The surface our binder covers lies on the C-terminal domain of a Streptomyces beta-galactosidase. It is a stretch of strands and adjoining loops, where leucines, valines and a phenylalanine sit among polar and charged side chains. The binder is a nanobody of 122 residues, numbered straight along the chain rather than by an antibody convention.

Here is the target: MTGPYAGHRDVETAHRVTPDGTTLLFLLNHGARAAHLTAHAPAADLLTGKRVERGDALPLGPRSVAVLRLQ

And here is the starting nanobody: QVQLQESGGGLVQAGGSLRLSCAASGTIYEIYFMGWYRQAPGKEREFVATIAKSGSPYYADSVKGRFTISRDNAKNTVYLQMNSLKPEDTAVYYCAVLEFDRRNPREVRLYWGQGTQVTVSS

In silico complex, binder last:
Amino acid sequence: MTGPYAGHRDVETAHRVTPDGTTLLFLLNHGARAAHLTAHAPAADLLTGKRVERGDALPLGPRSVAVLRLQ
Amino acid sequence: QVQLQESGGGLVQAGGSLRLSCAASGTIYEIYFMGWYRQAPGKEREFVATIAKSGSPYYADSVKGRFTISRDNAKNTVYLQMNSLKPEDTAVYYCAVLEFDRRNPREVRLYWGQGTQVTVSS
Repeated sequence: MTGPYAGHRDVETAHRVTPDGTTLLFLLNHGARAAHLTAHAPAADLLTGKRVERGDALPLGPRSVAVLRLQ
Repeated sequence: QVQLQESGGGLVQAGGSLRLSCAASGTIYEIYFMGWYRQAPGKEREFVATIAKSGSPYYADSVKGRFTISRDNAKNTVYLQMNSLKPEDTAVYYCAVLEFDRRNPREVRLYWGQGTQVTVSS
């Protein structure tokens, strides 16, 4: 896996562009342990409504999914 | 595929209440969260409330204390109880569902409903 999250073996990333040109970043932790990611771009977490900035901690629980709207 | 059926919108006076419902049906593997976003004319779609699979709710600051989200996992249905409505709550409310297929993990999908209009008159 190549890209800003490639250092996390169990974390898969996928990008999808919506019709309005917005990019959604899906982060999928397939592992049994939490992944301690760092945000690589400004985004809004679609579950929590929280905004994150580049460099912010982005914890992702075991066998969990996050969806970020990139800005 | 997942289909979403929204209901419960309408016209209400300020201070009134409405209850929105959104039922997910079709081929469903696992719903990670369900929730509501809203869009007023000329504005971007904004976060209102979501509820995780665990039952943990999340609210926008503007609706905390007035809105309550809940889900019925057996029916794959999310509800939004909206109390103390204000004219500023006027918008199209969209159901959002994040679904995950463990057999095809790259097939994680975000579904949106068609929207239901909520109009709060003063």

Every structure and outcome we discuss is a computational prediction about the interface, and none is a measurement.

At the outset, the binder's framework and CDR2 meet the target loop from Leu46 to Thr48, with binder Tyr37 and Thr50 hydrogen bonding to its backbone. CDR3 lies across the target's Phe26, Leu28, Val65 and Val67, and CDR1 reaches from that loop to target Arg63. Each step makes one mutation in the template, meaning the best design so far.

## Step 1: leucine at position 50

For T50L, the model expects binding to fall sharply. The binder's Thr50, in CDR2, rests against target Leu47 and hydrogen bonds to its backbone. Leucine is larger and has no hydroxyl to make that bond. The variant has no reliable pose, so we can only infer that the lost bond or the added bulk is responsible. We keep threonine.

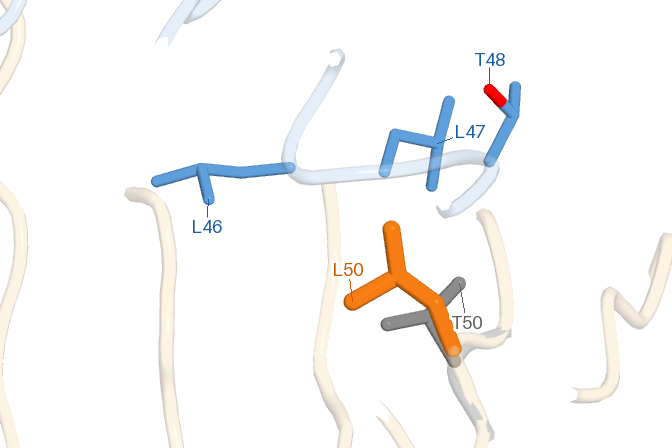
T50L laid onto the template's pose, with the old side chain gray, the new one orange, and target Leu46, Leu47 and Thr48 blue. Throughout, dashed lines are the polar contacts of just the one model drawn; the text goes by what most predictions agree on, which may be fewer bonds.

## Step 2: isoleucine at position 52

Under A52I, predicted affinity for the target holds steady. Ala52, in the binder's CDR2, only grazes target Leu47, whereas isoleucine reaches far enough to pack against it. An unfavorable pairing of binder Arg109 with target Arg16 also disappears. Both changes sound helpful, yet they bring no clear gain, and alanine stays.

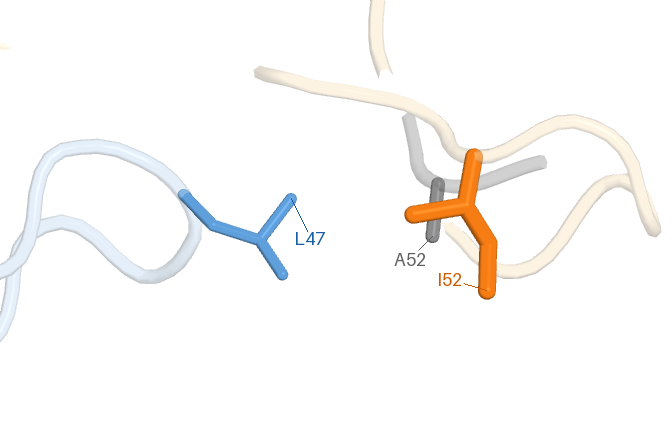
A52I beside target Leu47.

## Step 3: histidine at position 110

Once L110H is introduced, the nanobody is predicted to be a much weaker binder. Its Leu110, in CDR3, makes only glancing contact with target Leu24 and Leu46. With histidine, the model cannot place the binder with confidence. A polar ring may be poorly suited to such greasy surroundings, and we keep leucine.

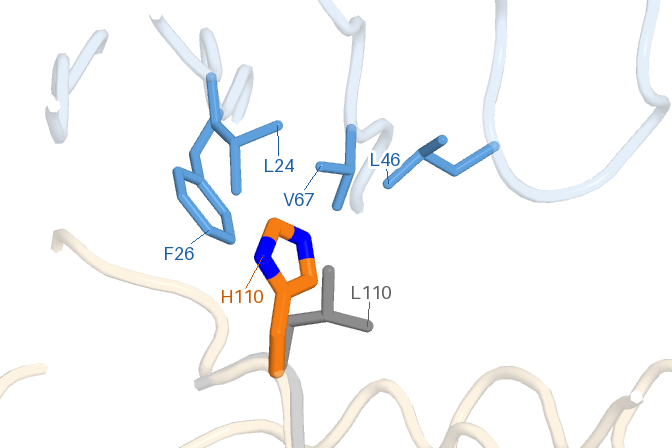
L110H laid onto the template's pose, near target Leu24, Phe26, Leu46 and Val67.

## Step 4: isoleucine at position 50

Carrying T50I, the nanobody is expected to bind far worse than the template. Isoleucine branches at the same carbon as threonine, but it is bigger and cannot hydrogen bond to the backbone of target Leu47. Again no dependable pose emerges. Branching alone does not seem to be enough, and the mutation is dropped.

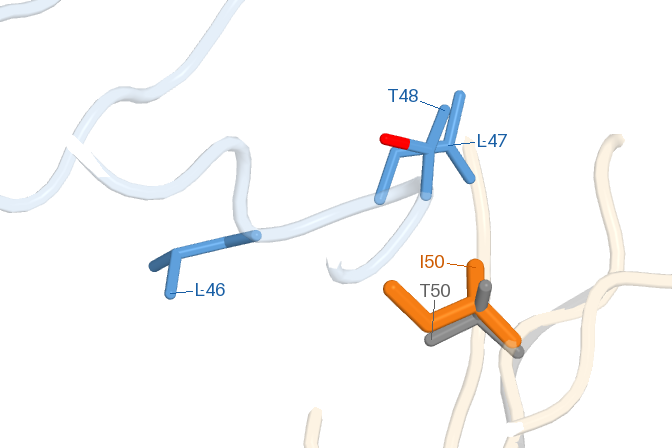
T50I overlaid on the template's pose, with target Leu46, Leu47 and Thr48.

## Step 5: threonine at position 58

For Y58T, the model expects binding to fall. The binder's Tyr58, in CDR2, spans target Leu47 and Thr48, while the shorter threonine reaches only Thr48. The binder's own Phe47 picks up contact with target Leu47, but its Phe33 and Tyr37 stop packing on target Leu46, and its Tyr32 leaves target Ser64. The broad ring probably helps seat the binder on this loop, and it stays.

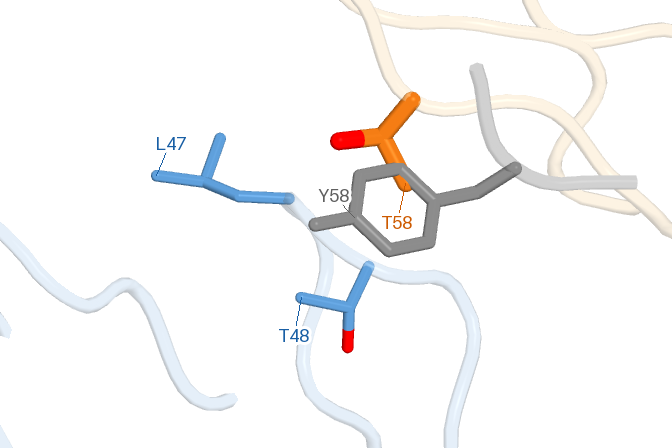
Y58T next to target Leu47 and Thr48.

## Step 6: aspartate at position 50

Under T50D, predicted affinity drops steeply, and the binding pose becomes uncertain. Aspartate is small and polar, but it normally cannot donate a hydrogen bond as threonine does. It would also put a charge against target Leu47, where shedding water is likely to be costly. The template is unchanged.

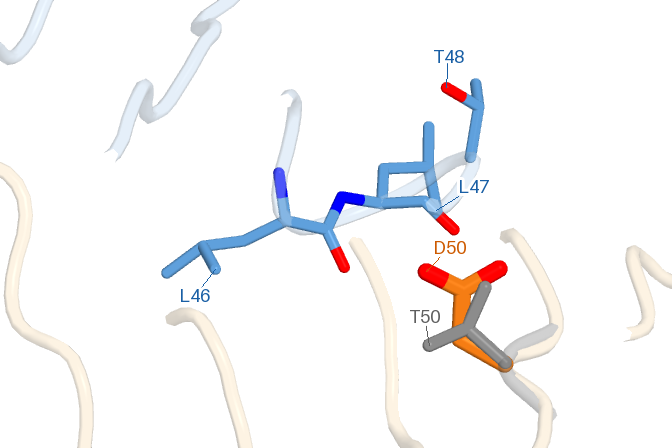
T50D placed on the template's pose, alongside target Leu46, Leu47 and Thr48.

## Step 7: tryptophan at position 50

With T50W in place, we get a much weaker binder in the prediction. The largest side chain replaces the compact threonine that fits against target Leu47, and the model finds no convincing arrangement. Crowding, on top of losing the hydroxyl, is a plausible reason. Threonine remains.

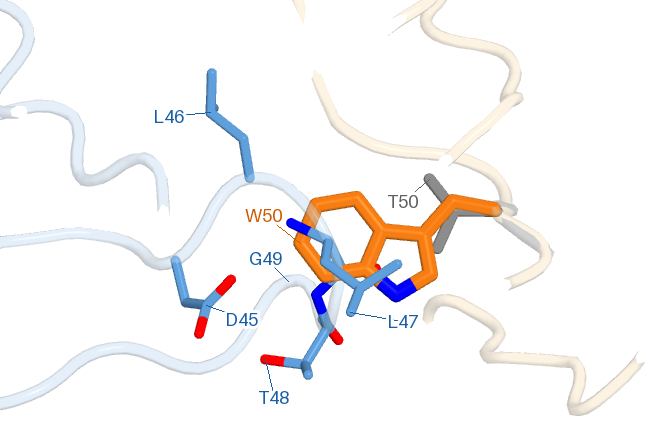
T50W laid onto the template's pose, facing the target stretch from Asp45 to Gly49.

## Step 8: phenylalanine at position 102

Carrying R102F, the nanobody is predicted to bind better than the template. Its Arg102, in CDR3, merely brushes target Arg63, a residue of the same charge. Phenylalanine settles against target Leu28, Asn29 and His30 on one side and Arg63, Ser64 and Val65 on the other. An uncharged ring appears to fill a site that arginine left unused.

Elsewhere, binder Leu110 gains target Phe26 and binder Arg109 moves clear of target Arg16, while binder Phe33 and Phe100 give up target Leu46 and Val65, respectively. This design becomes the template.

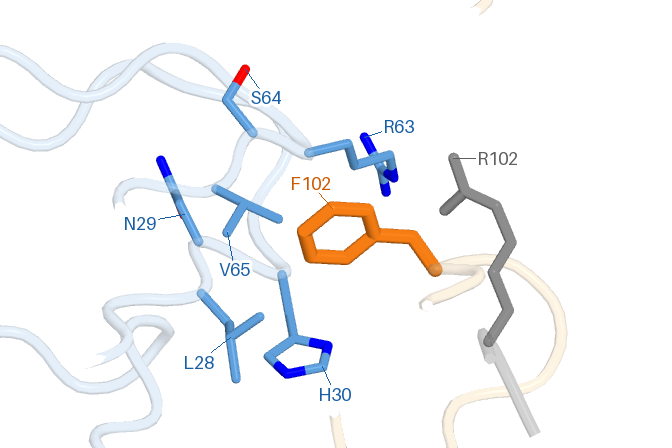
R102F among target Leu28, Asn29, His30, Arg63, Ser64 and Val65.

## Step 9: isoleucine at position 105

For P105I, the model expects binding to weaken. Pro105, in the binder's CDR3, lies against target His30, but isoleucine finds no lasting contact. Some packing is gained elsewhere, while binder Phe102 loses target Asn29 and binder Leu110 loses target Phe26. Proline restricts the backbone, so it may hold the loop in a useful shape as well as making its own contact. We keep it.

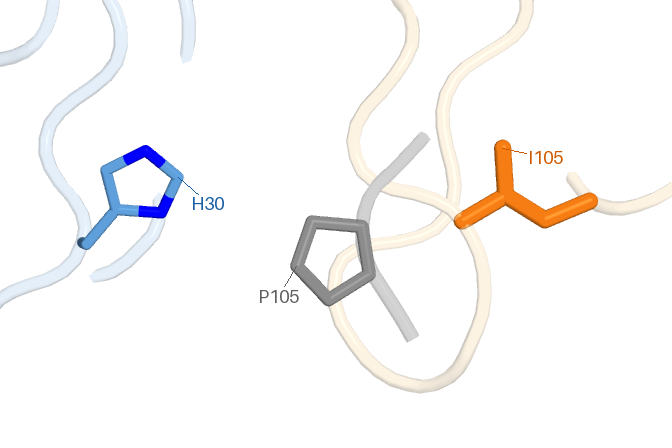
P105I near target His30.

## Step 10: phenylalanine at position 98

Under L98F, predicted affinity goes down. Leucine and phenylalanine at this CDR3 position touch the same target residues: Phe26, Val65 and Val67. The difference lies in the neighbors. Binder Phe33 and Phe100 gain packing, but binder Val108 comes off target Leu28 and binder Leu110 comes off target Phe26. The larger ring may displace them without reaching anything new, and leucine stays.

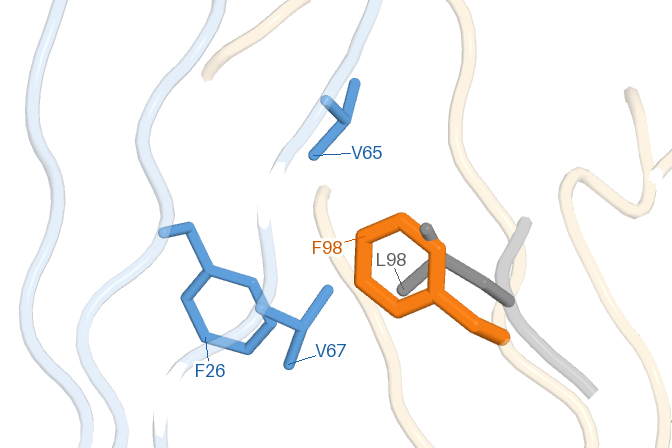
L98F against target Phe26, Val65 and Val67.

## Step 11: leucine at position 108

Once V108L is introduced, the nanobody becomes a far weaker binder, according to the model. Like the valine it replaces in CDR3, leucine packs on target Phe26 and Leu28. It also reaches target Val65, and its backbone hydrogen bonds to target Arg16. However, binder Leu98 loses that same Val65, and binder Phe102 loses target Leu28 and Asn29. The longer side chain may compete with its neighbors, though the contacts hardly explain so large a drop. We keep valine.

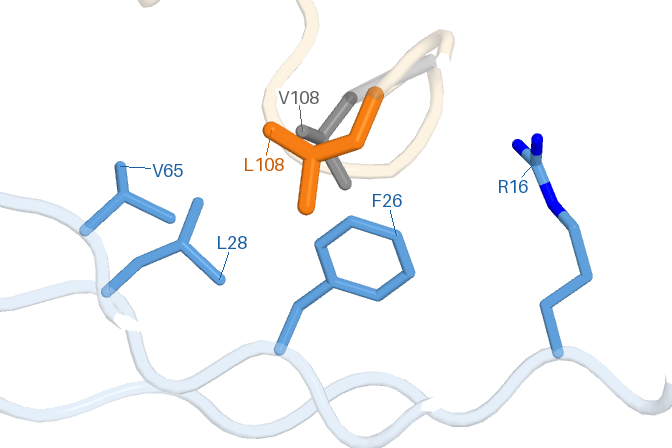
V108L with target Arg16, Phe26, Leu28 and Val65.

## Step 12: lysine at position 52

Carrying A52K, the nanobody binds better than the template in the prediction. Its Ala52 has no stable target contact at this point, and lysine packs on target Leu47, presumably through its hydrocarbon stem. Binder Phe33 gains target Val67 and binder Phe47 gains target Leu46, although binder Tyr32 loses a hydrogen bond to the backbone of target Val65.

Recall that isoleucine also reached Leu47, in the earlier template, with no clear benefit. That contact alone is therefore an incomplete explanation, and the shifts around it may matter. Lysine joins Phe102 in the template.

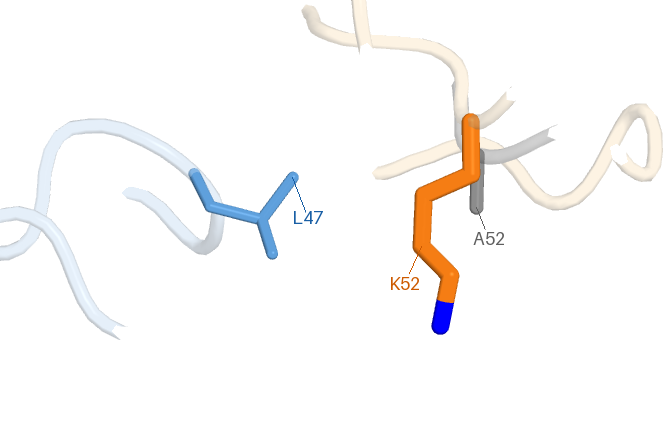
A52K beside target Leu47.

## Step 13: proline at position 50

For T50P, the model expects binding to fall. Proline still packs on target Leu47 but loses the hydrogen bond to its backbone, and binder Lys52 slips off that leucine too. New contacts, including a salt bridge from binder Glu44 to target Arg69, do not compensate. Proline's compactness may be why it keeps a pose, but every replacement here lacks threonine's hydroxyl and is predicted to bind worse. Threonine stays.

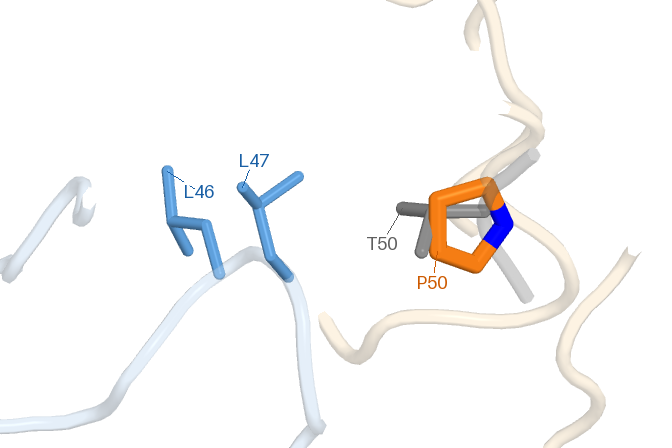
T50P next to target Leu46 and Leu47.

## Step 14: tryptophan at position 102

Under F102W, computed affinity declines. Tryptophan keeps most of phenylalanine's contacts but misses target Ser64. Binder Tyr32 gains contacts there and at target Val65, while binder Phe100 trades target His30 for Val65, and a salt bridge between binder Glu107 and target Arg16 is lost. The double ring seems somewhat too large to leave CDR3 undisturbed, so we keep phenylalanine.

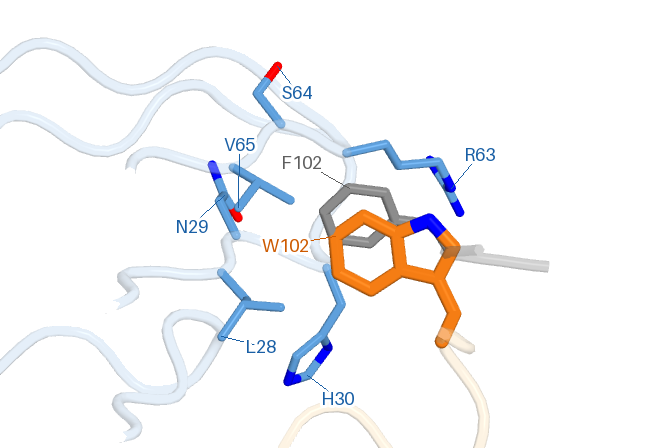
F102W amid target Leu28, Asn29, His30, Arg63, Ser64 and Val65.

## Step 15: histidine at position 102

Once F102H is introduced, the model sees a much weaker binder. Of everything phenylalanine touched on the target, histidine retains only Arg63. Binder Tyr32 adds hydrogen bonds nearby, but the bridge from binder Glu107 to target Arg16 goes. Taken with arginine and tryptophan, this suggests that the site favors a nonpolar ring of phenylalanine's size. The template stands.

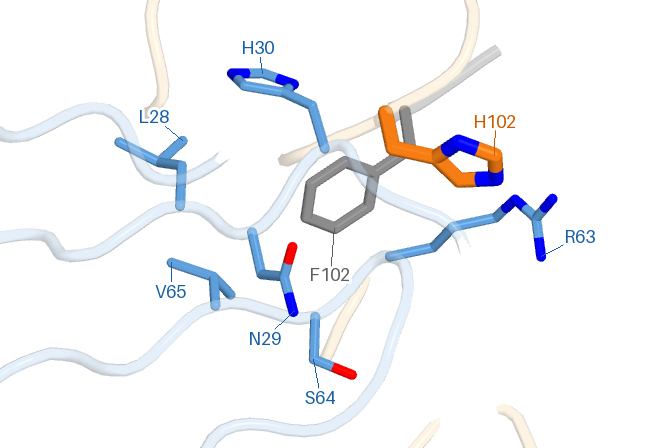
F102H with the target segments Leu28 to His30 and Arg63 to Val65.

## Step 16: aspartate at position 53

Carrying K53D, the nanobody is expected to bind much like the template. This reverses a charge in CDR2, but neither lysine nor aspartate makes a persistent contact with the target. That probably explains the indifference, and the mutation is not adopted.

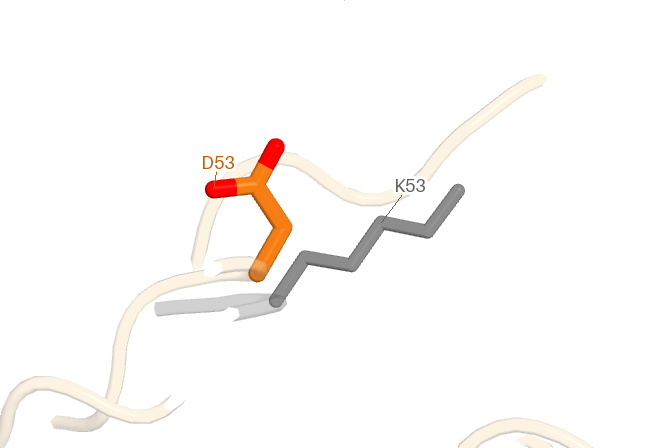
K53D, with no target residue close enough to be drawn.

## Step 17: arginine at position 29

For Y29R, the model expects binding to drop. Neither side chain at this CDR1 position holds a contact with the target, so direct contacts do not explain the result. Farther away, binder Tyr32 and Phe100 gain contacts, while binder Phe47 loses target Leu46 and binder Glu107 loses target Arg16. The effect may be indirect, through the shape of the loops. We keep tyrosine.

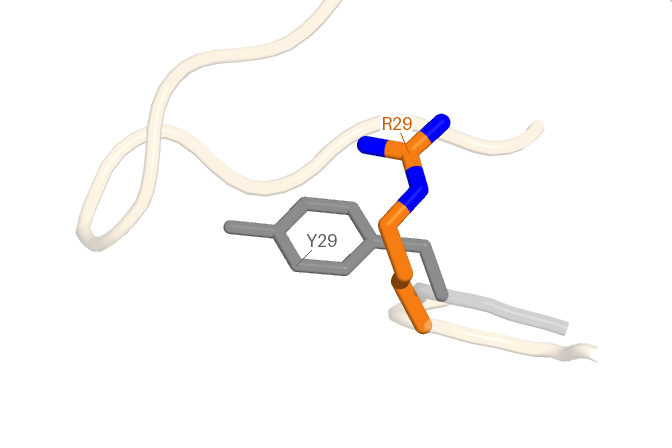
Y29R, with no target residue near enough to appear.

## Step 18: lysine at position 109

Under R109K, predicted affinity holds steady. The binder's Arg109, in CDR3, has no regular target contact in this template, and lysine only skims target Arg16. With the charge preserved and so little contact, a neutral result makes sense. Arginine stays.

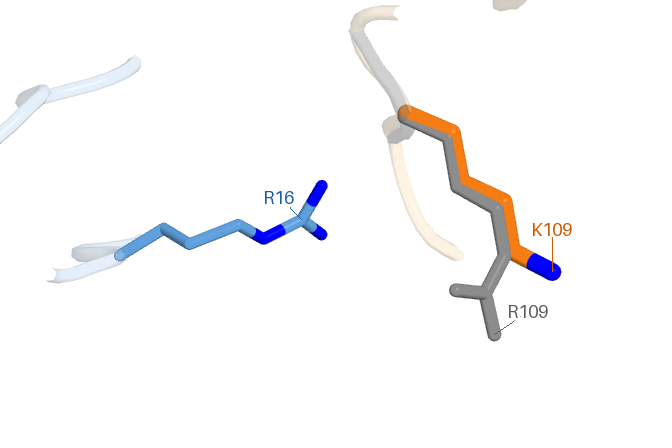
R109K near target Arg16.

## The design and its target

The best design overall carries R102F+A52K. It is predicted to bind far better than the starting nanobody, and the model is confident of its interface.

Here is its sequence: QVQLQESGGGLVQAGGSLRLSCAASGTIYEIYFMGWYRQAPGKEREFVATIKKSGSPYYADSVKGRFTISRDNAKNTVYLQMNSLKPEDTAVYYCAVLEFDFRNPREVRLYWGQGTQVTVSS

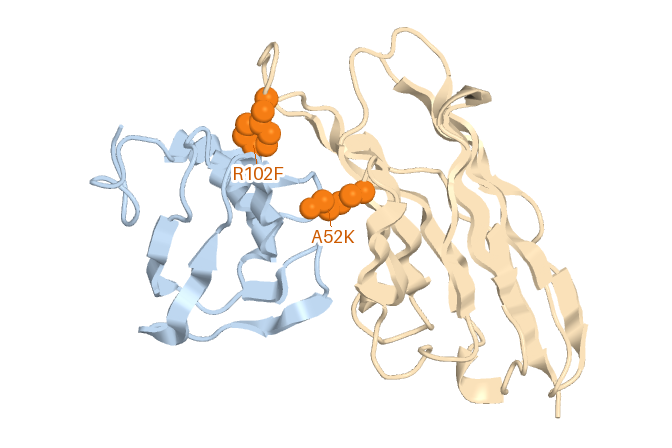
The whole final complex, with the target pale blue, the binder pale orange, and the side chains that differ from the start as orange spheres.

So what does this target want? Along its Leu46 to Thr48 loop, the predictions favor backbone hydrogen bonds surrounded by packing. The binder supplies those bonds with Tyr37 and Thr50, and the packing with Phe33, Phe47, Lys52 and Tyr58. Position 50 prefers threonine to every alternative tried, and position 58 prefers its aromatic ring to a short side chain.

Across the target's Phe26, Leu28, Val65 and Val67, the predictions favor nonpolar side chains sized to fit together: the binder's Leu98, Phe100, Val108 and Leu110. Next door, the site between target His30 and Arg63 is best filled by phenylalanine at binder position 102, with binder Pro105 against His30. Binder Glu107 pairs with target Arg16, though no step tests it directly.

The predictions argue against losing the hydroxyl at binder position 50, enlarging 98 or 108, putting polar side chains at 102 or 110, and going up to tryptophan at 102. They also advise care with Pro105 and Tyr29, which may help shape the binder's loops. An added contact, it seems, is most useful when the neighbors can keep their hold.